# Minibinder design against 2,5-diketo-D-gluconic acid reductase B

Target sequence: MFPVLGLGTFRLKDDAVINSVKTALELGYRAIDTAQIYENEAAIGQAISENGISRDALYITTKIWVENLSKDKLIPSLKQSLSDLQTDYVDLTLVHWPSPNDAVFC

Starting binder: RRHFRPRFLGREPTDDPDVASVRRYRVTDDDGRRFPSLVIRFRRGARRPVVVDAGYDPNDPDFRRMVADLRQQ

Backbone model:
């Protein structure tokens, strides 16, 4: 069983993240990690759509920013993430905490 | 091999016309840690169910399997 090779996209935006995703896919990476707060989901969606790899071959993780965890914001923010990523679903959606001391909020 | 035990807690109300249901779960792991999970199902279009999880180790294959199972239920 091969481990899943994953690309983290923290701090990558625009052409930098597009080029990184395209290069990672060429190198055999099939897992992509992003978050709403990275503000790069649309660029990632573009890179994936231009690369021709089937969506079901990819494992996409995004993260819901803590300020979007309210009843009125959660689903609209998720729908926006899916539209930006140009996909009908993501494989894993996590709650994204803002503090380096995340254990305080357990 | 880790085990994750989702317990269905009921539906969350929603006013979004695109959403068919929001199902709420409490997931318990082998260490007794509990975390919330939601399964959001859409009424129309191509969108598939999405599982929103409060976070466990995202690289744990047993966790990933539990998420996939919840999506298909």
């Amino acid at each position: 069983m091969f481990p899943v090779l994953g690309l983290g996209t923290f701090r990558l935006k625009d052409d930098a993240v597009i080029n990184s995703v395209k290069t990672a896919l060429e190198l055999g990476y099939r897992a992509i990690d992003t978050a709403q707060i990275y503000e790069n989901e649309a660029a990632i969606g573009q890179a994936i759509s231009e690369n021709g790899i089937s969506r079901d071959a990819l494992y996409i993780t995004t993260k819901i920013w803590v300020e979007n965890l309210s009843k009125d914001k959660l689903i609209p923010s998720l729908k926006q993430s899916l539209s930006d990523l140009q996909t009908d679903y993501v494989d894993l959606t996590l709650v994204h905490w803002p503090s380096p001391n995340d254990a305080v909020f357990c | 091999r880790r085990h994750f035990r989702p317990r269905f807690l009921g539906r969350e109300p929603t006013d979004d016309p695109d959403v068919a249901s929001v199902r709420r779960y409490r997931v318990t792991d082998d260490d007794g840690r509990r975390f919330p999970s939601l399964v959001i199902r859409f009424r129309r279009g191509a969108r598939r169910p999405v599982v929103v999880d409060a976070g466990y180790d995202p690289n744990d294959p047993d966790f990933r399997r539990m998420v996939a199972d919840l999506r298909q239920q």

All structures and binding outcomes here were computed by a predictive model, and none was measured experimentally.

## Step 1: F42D

With F42D, the modelled interface deteriorated sharply. Binder strand residue Phe42 had rested against the target's helical Lys79. Aspartate found no stable partner and the binder shifted, suggesting that opposite charge could not replace a ring lying along the lysine's hydrocarbon stem. The starting design remained the reference.

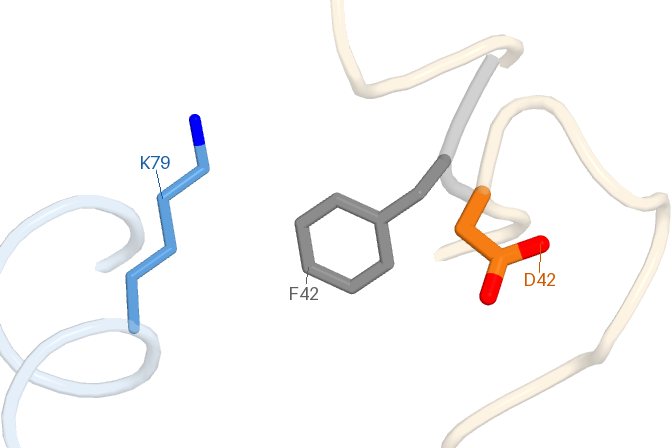
F42D near target Lys79, with the old side chain gray, the new one orange and target residues blue. Only one of the repeated predictions is pictured each time, with dashes for its possible hydrogen bonds; the text counts only contacts that most of the models share.

## Step 2: R64E

R64E caused a large deterioration in the modelled interface and was dropped. Arg64, on the binder's helix, had lain against target Tyr59. Shorter, negative glutamate probably suited that aromatic ring less well, but the variant could not be placed reliably.

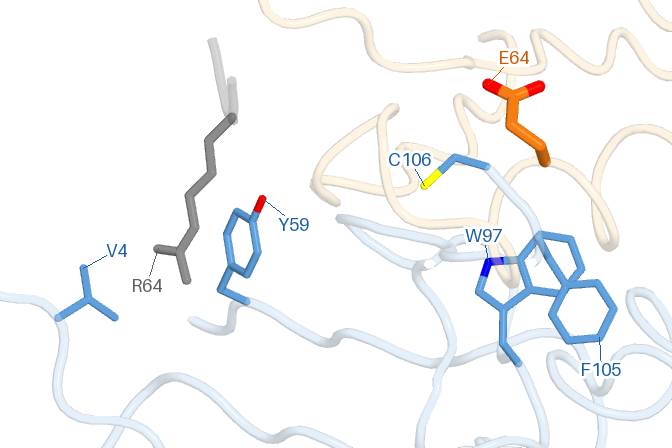
R64E overlaid on the reference pose, with target residues including Val4, Tyr59 and Trp97.

## Step 3: P13I

The modelled interface deteriorated severely with P13I, which was discarded. Binder loop residue Pro13 had only grazed target Lys71, too little to explain why no dependable binding position emerged. Proline's rigidity may have shaped the loop.

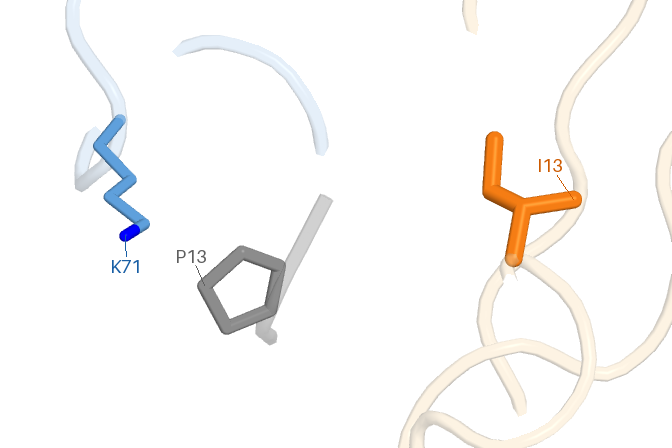
P13I overlaid on the reference pose beside target Lys71.

## Step 4: D16E

D16E was rejected after the modelled interface deteriorated greatly. Glutamate preserved this binder loop's salt bridge to target Lys79 and also reached target Ile75 and Pro76. However, the binder moved, and its Val67 left target Leu92. The longer side chain may have held the bridge at a spacing that suited the remaining contacts poorly.

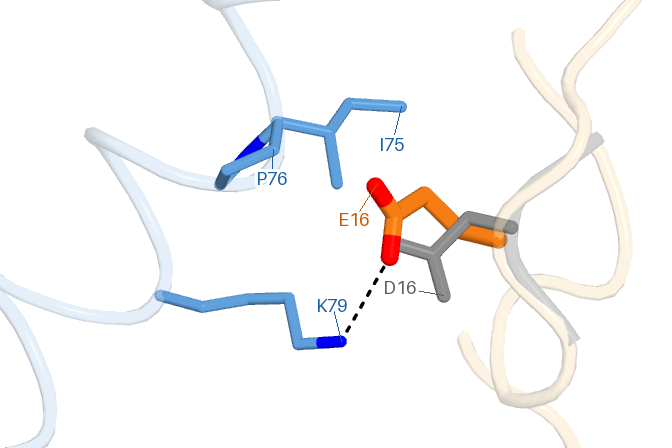
D16E with target Ile75, Pro76 and Lys79.

## Step 5: T14S/P58K

Under T14S/P58K the modelled interface deteriorated markedly, and neither substitution was kept. In the binder's loops, Ser14 brushed target Ile75 just as threonine had, while Lys58 lost proline's contact with target Leu94. The binder shifted, and its Phe63 left target Leu92 and gained Trp97. Lysine plausibly fitted the leucine patch badly, although it was not tested alone.

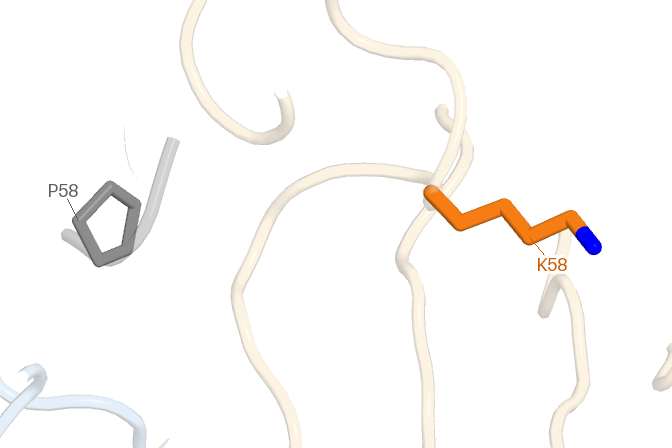
P58K, with the old binder overlaid on the new pose and no target residue near enough to draw.

## Step 6: F42A/R47H

F42A/R47H brought a steep deterioration of the modelled interface, leaving the reference unchanged. Both binder strand residues had touched target Lys79, and Arg47 had also met target Asp88. Shortening both may have removed too much packing, but the variant's placement was too uncertain to tell.

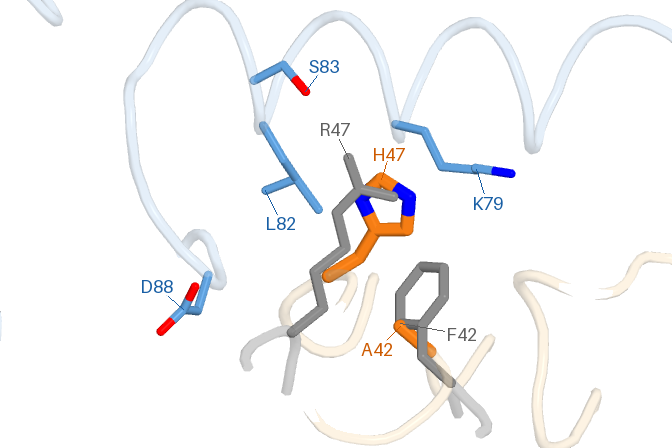
F42A/R47H overlaid on the reference pose, with target Lys79, Leu82, Ser83 and Asp88.

## Step 7: V51L/V52K

The modelled interface deteriorated heavily with V51L/V52K, so the pair was set aside. Binder Val52 had sat against target Thr93, which Val51 only skimmed. No credible binding arrangement remained, perhaps because branched valines favor the extended backbone needed beside the target's strand.

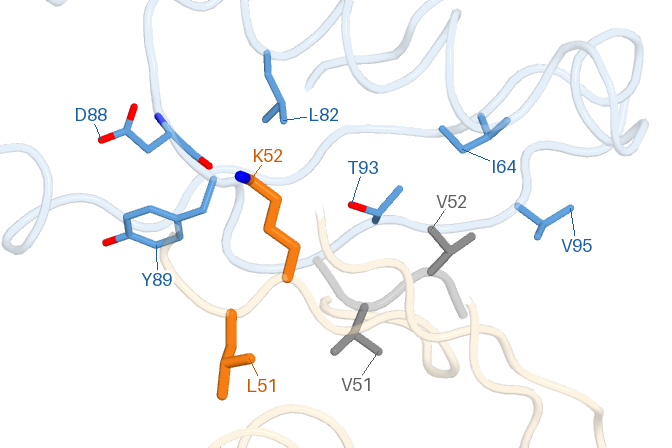
V51L/V52K overlaid on the reference pose, with target residues including Tyr89, Thr93 and Val95.

## Step 8: V52F/A54G

V52F/A54G was also dropped, as the modelled interface deteriorated substantially. A bulky ring replaced the binder valine against target Thr93, and flexible glycine replaced a loop alanine lightly touching target Val95 and Trp97. Either crowding or loosening could account for the lack of a reliable pose.

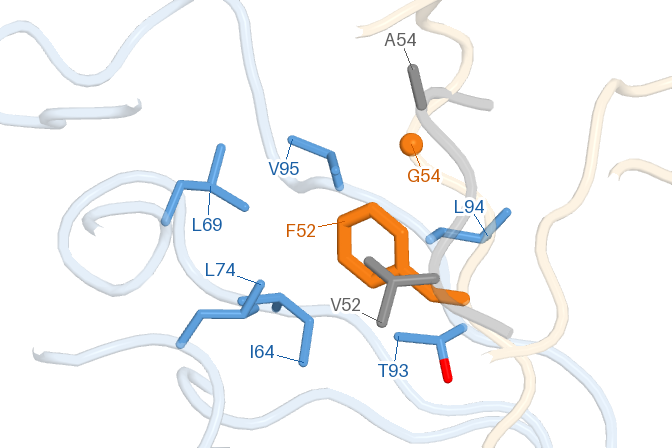
V52F/A54G with target residues including Thr93, Leu94 and Val95.

## Step 9: P13A/I40T

A large deterioration of the modelled interface ruled out P13A/I40T. Binder strand residue Ile40 had made a hydrophobic contact with target Ile75, a role less suited to small, polar threonine. The variant could not be positioned with confidence, but replacing Pro13 alone had already had that effect, so the cause stayed ambiguous.

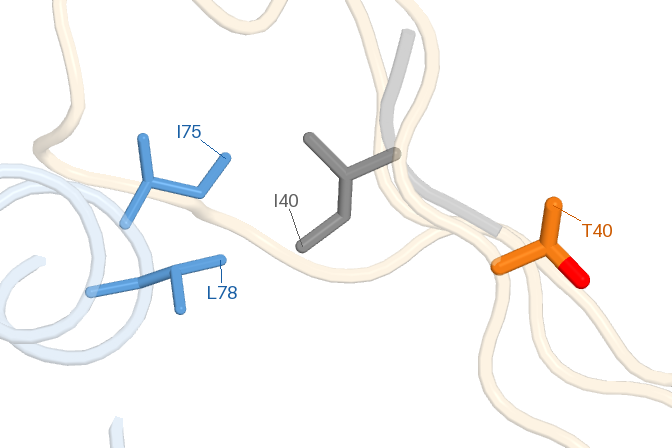
I40T overlaid on the reference pose, with target Ile75 and Leu78.

## Step 10: D18W

D18W made the modelled interface deteriorate sharply and was not retained. Tryptophan in this binder loop lay against target Lys79 and Leu82 but gave up aspartate's salt bridge to Lys79. The binder shifted, separating its Ile40 from target Ile75. The added bulk apparently did not repay those losses.

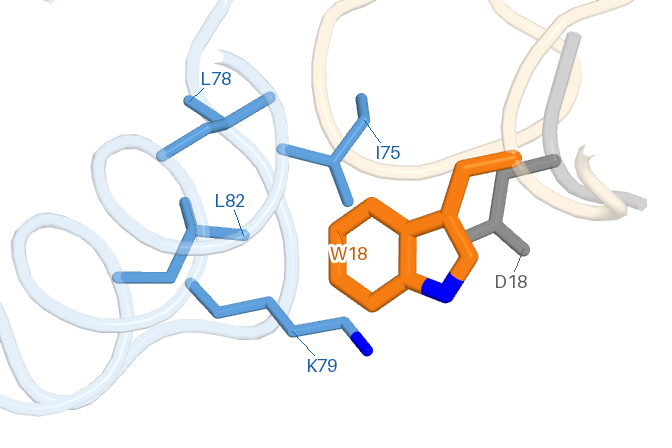
D18W, with the old binder overlaid on the new pose, beside target Ile75, Leu78, Lys79 and Leu82.

## Step 11: V19I/I40F

With V19I/I40F, the modelled interface deteriorated greatly and the reference stood. Both binder residues, one in a loop and one in a strand, had pressed on target Ile75. Enlarging them together may have overfilled the space, though no trustworthy pose was available to show it.

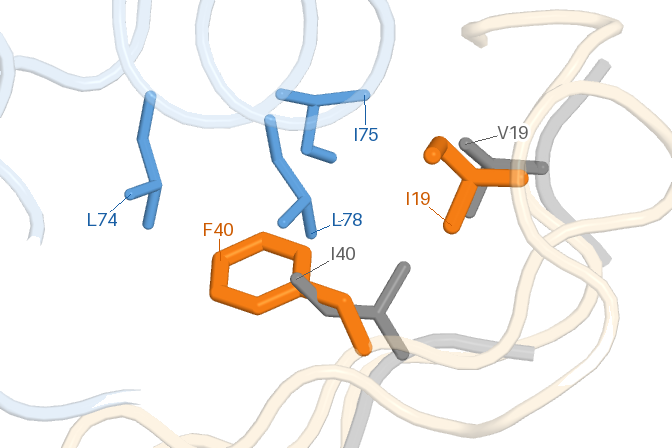
V19I/I40F overlaid on the reference pose, with target Leu74, Ile75 and Leu78.

## Step 12: R48E/A54I

The modelled interface deteriorated markedly under R48E/A54I, which was discarded. Binder Glu48 still touched target Tyr89 but lost the backbone hydrogen bond to target Asp88, possibly through charge repulsion. Binder Ile54 packed more fully on target Val95 and Trp97 than alanine had, yet binder Ile40 and Phe63 lost target Ile75 and Leu92, respectively.

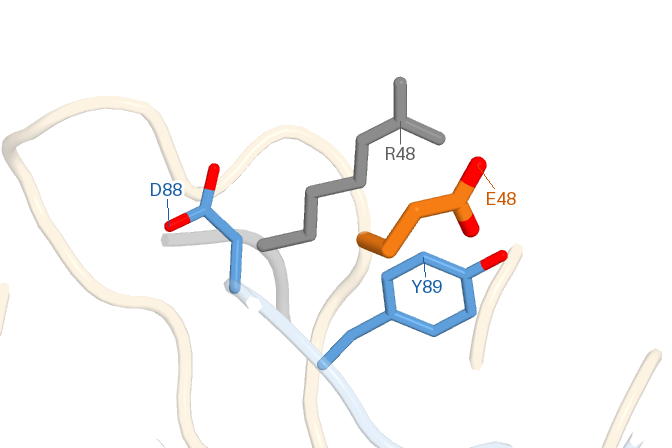
R48E with target Asp88 and Tyr89.

## Step 13: P13F/R47I

P13F/R47I led to a severe deterioration of the modelled interface and went no further. The binder shifted, and neither new side chain held a lasting contact, forfeiting Arg47's packing against target Lys79 and Asp88. Isoleucine may have lacked the reach, but the loss of Pro13 could again have been responsible.

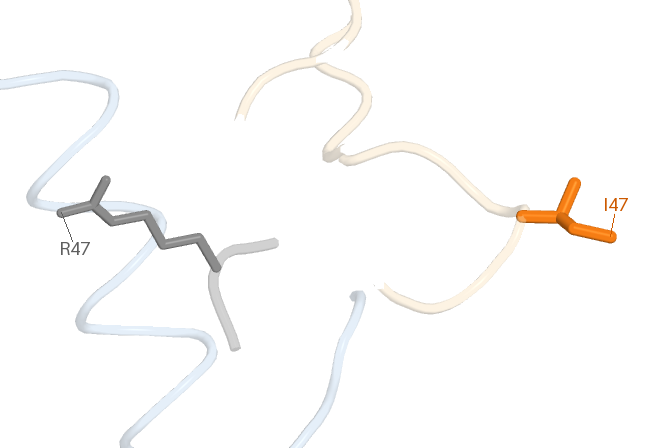
R47I, with the old binder overlaid on the new pose and no target residue near enough to draw.

## Step 14: R47Y

R47Y improved the modelled interface and became the reference. Tyrosine on the binder strand kept arginine's contacts with target Lys79 and Asp88 and added Leu82. It probably helped by offering aromatic surface while removing a positive charge beside Lys79. Binder Val51 also gained a backbone hydrogen bond to target Thr93, though that bond had appeared in rejected variants too.

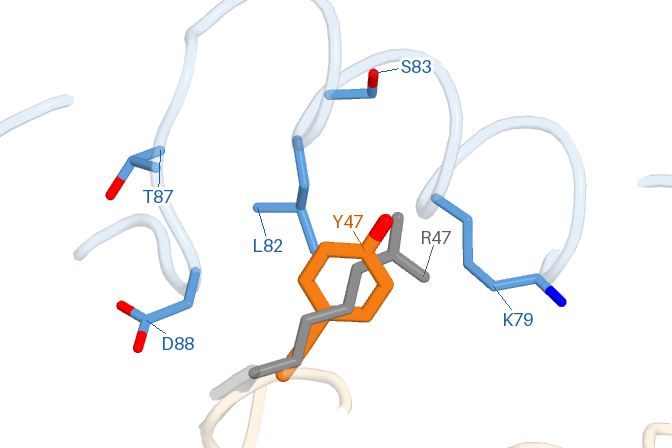
R47Y with target residues including Lys79, Leu82 and Asp88.

## Step 15: R44N/R48N

The modelled interface improved with R44N/R48N, and both were carried forward alongside Tyr47. Binder loop residue Asn44 brushed target Asp88, where arginine had made no stable contact. On the binder strand, Asn48 kept target Tyr89, added Leu78 and exchanged the backbone pairing with Asp88 for a hydrogen bond to Val90's backbone.

The binder moved, so that its Tyr47 left target Lys79, Leu82 and Asp88, while its Phe42 gained Leu78 and Leu82 and its Pro36 gained Trp97. A compact, neutral amide may have allowed this repacking, but neither substitution was tested separately.

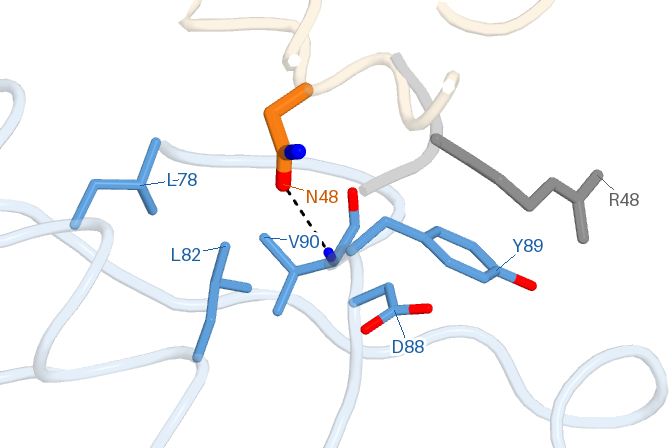
R48N, with the old binder overlaid on the new pose, beside target Leu78, Leu82, Asp88, Tyr89 and Val90.

## Step 16: Y47R/N59Q

Y47R/N59Q improved the modelled interface and became the reference. Binder position 47 now only skimmed target Tyr89 and Val90 with either side chain, so arginine's earlier clash of charges probably no longer applied. In the binder loop, the longer Gln59 kept asparagine's contact with target Val4 and reached Ala31, a plausible but unisolated source of the gain.

Binder Val50, Asp53 and Pro58 also gained packing on target Phe105, Leu94 and Leu92, respectively, while binder Pro36 and Val52 lost target Trp97.

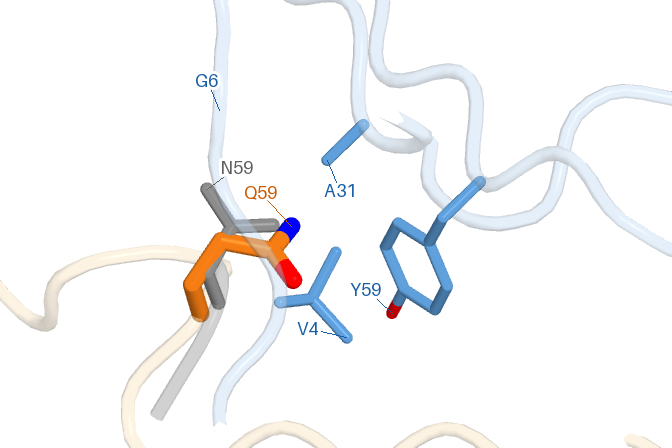
N59Q with target Val4, Gly6, Ala31 and Tyr59.

## What the predictions favored

The best design came from step 16 and carried R44N/R48N/N59Q, with position 47 back at arginine. Its modelled interface was confidently predicted and greatly improved over the start.

Final binder: RRHFRPRFLGREPTDDPDVASVRRYRVTDDDGRRFPSLVIRFRNGARNPVVVDAGYDPQDPDFRRMVADLRQQ

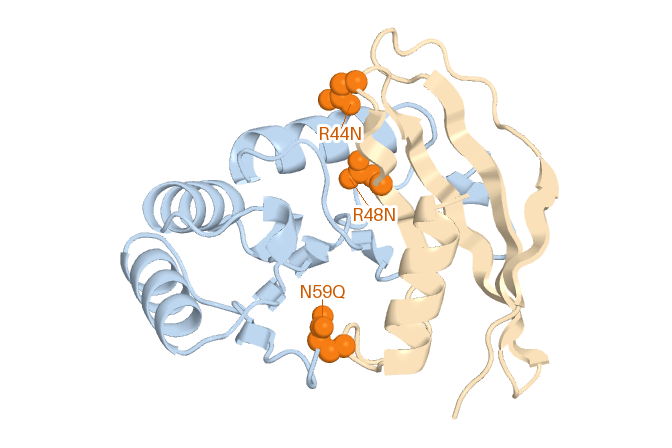
The final complex, with the target pale blue, the binder pale orange and side chains that differ from the start as orange spheres.

The predictions favored a binder strand paired with the target's, with Pro49, Val51 and Asp53 bonding through their backbones to target Thr93 and Val95. Hydrophobic packing surrounded it: binder Pro36, Leu38, Val50 and Val52 covered target Phe105, while Val51, Pro58 and Val67 met target Leu92.

Against the target's helix, the favored binder had short acids at 16 and 18 for Lys79, moderately sized aliphatic residues at 19 and 40 for Ile75, and an aromatic at 42 across Leu78, Lys79 and Leu82. Binder Arg64 and Arg71 lay against target Tyr59 and Tyr89. Neutral amides at 44, 48 and 59 were favored too, although each arrived with another substitution.

The predictions argued against replacing binder Pro13, lengthening Asp16, or giving up Asp18, Phe42 or Arg64. Paired substitutions cautioned less firmly against extra bulk near target Ile75, lysine or phenylalanine at binder position 52, and an acid at 48. Positive charge beside target Lys79 also appeared best avoided, so the preferred side chain at binder position 47 depended on the pose.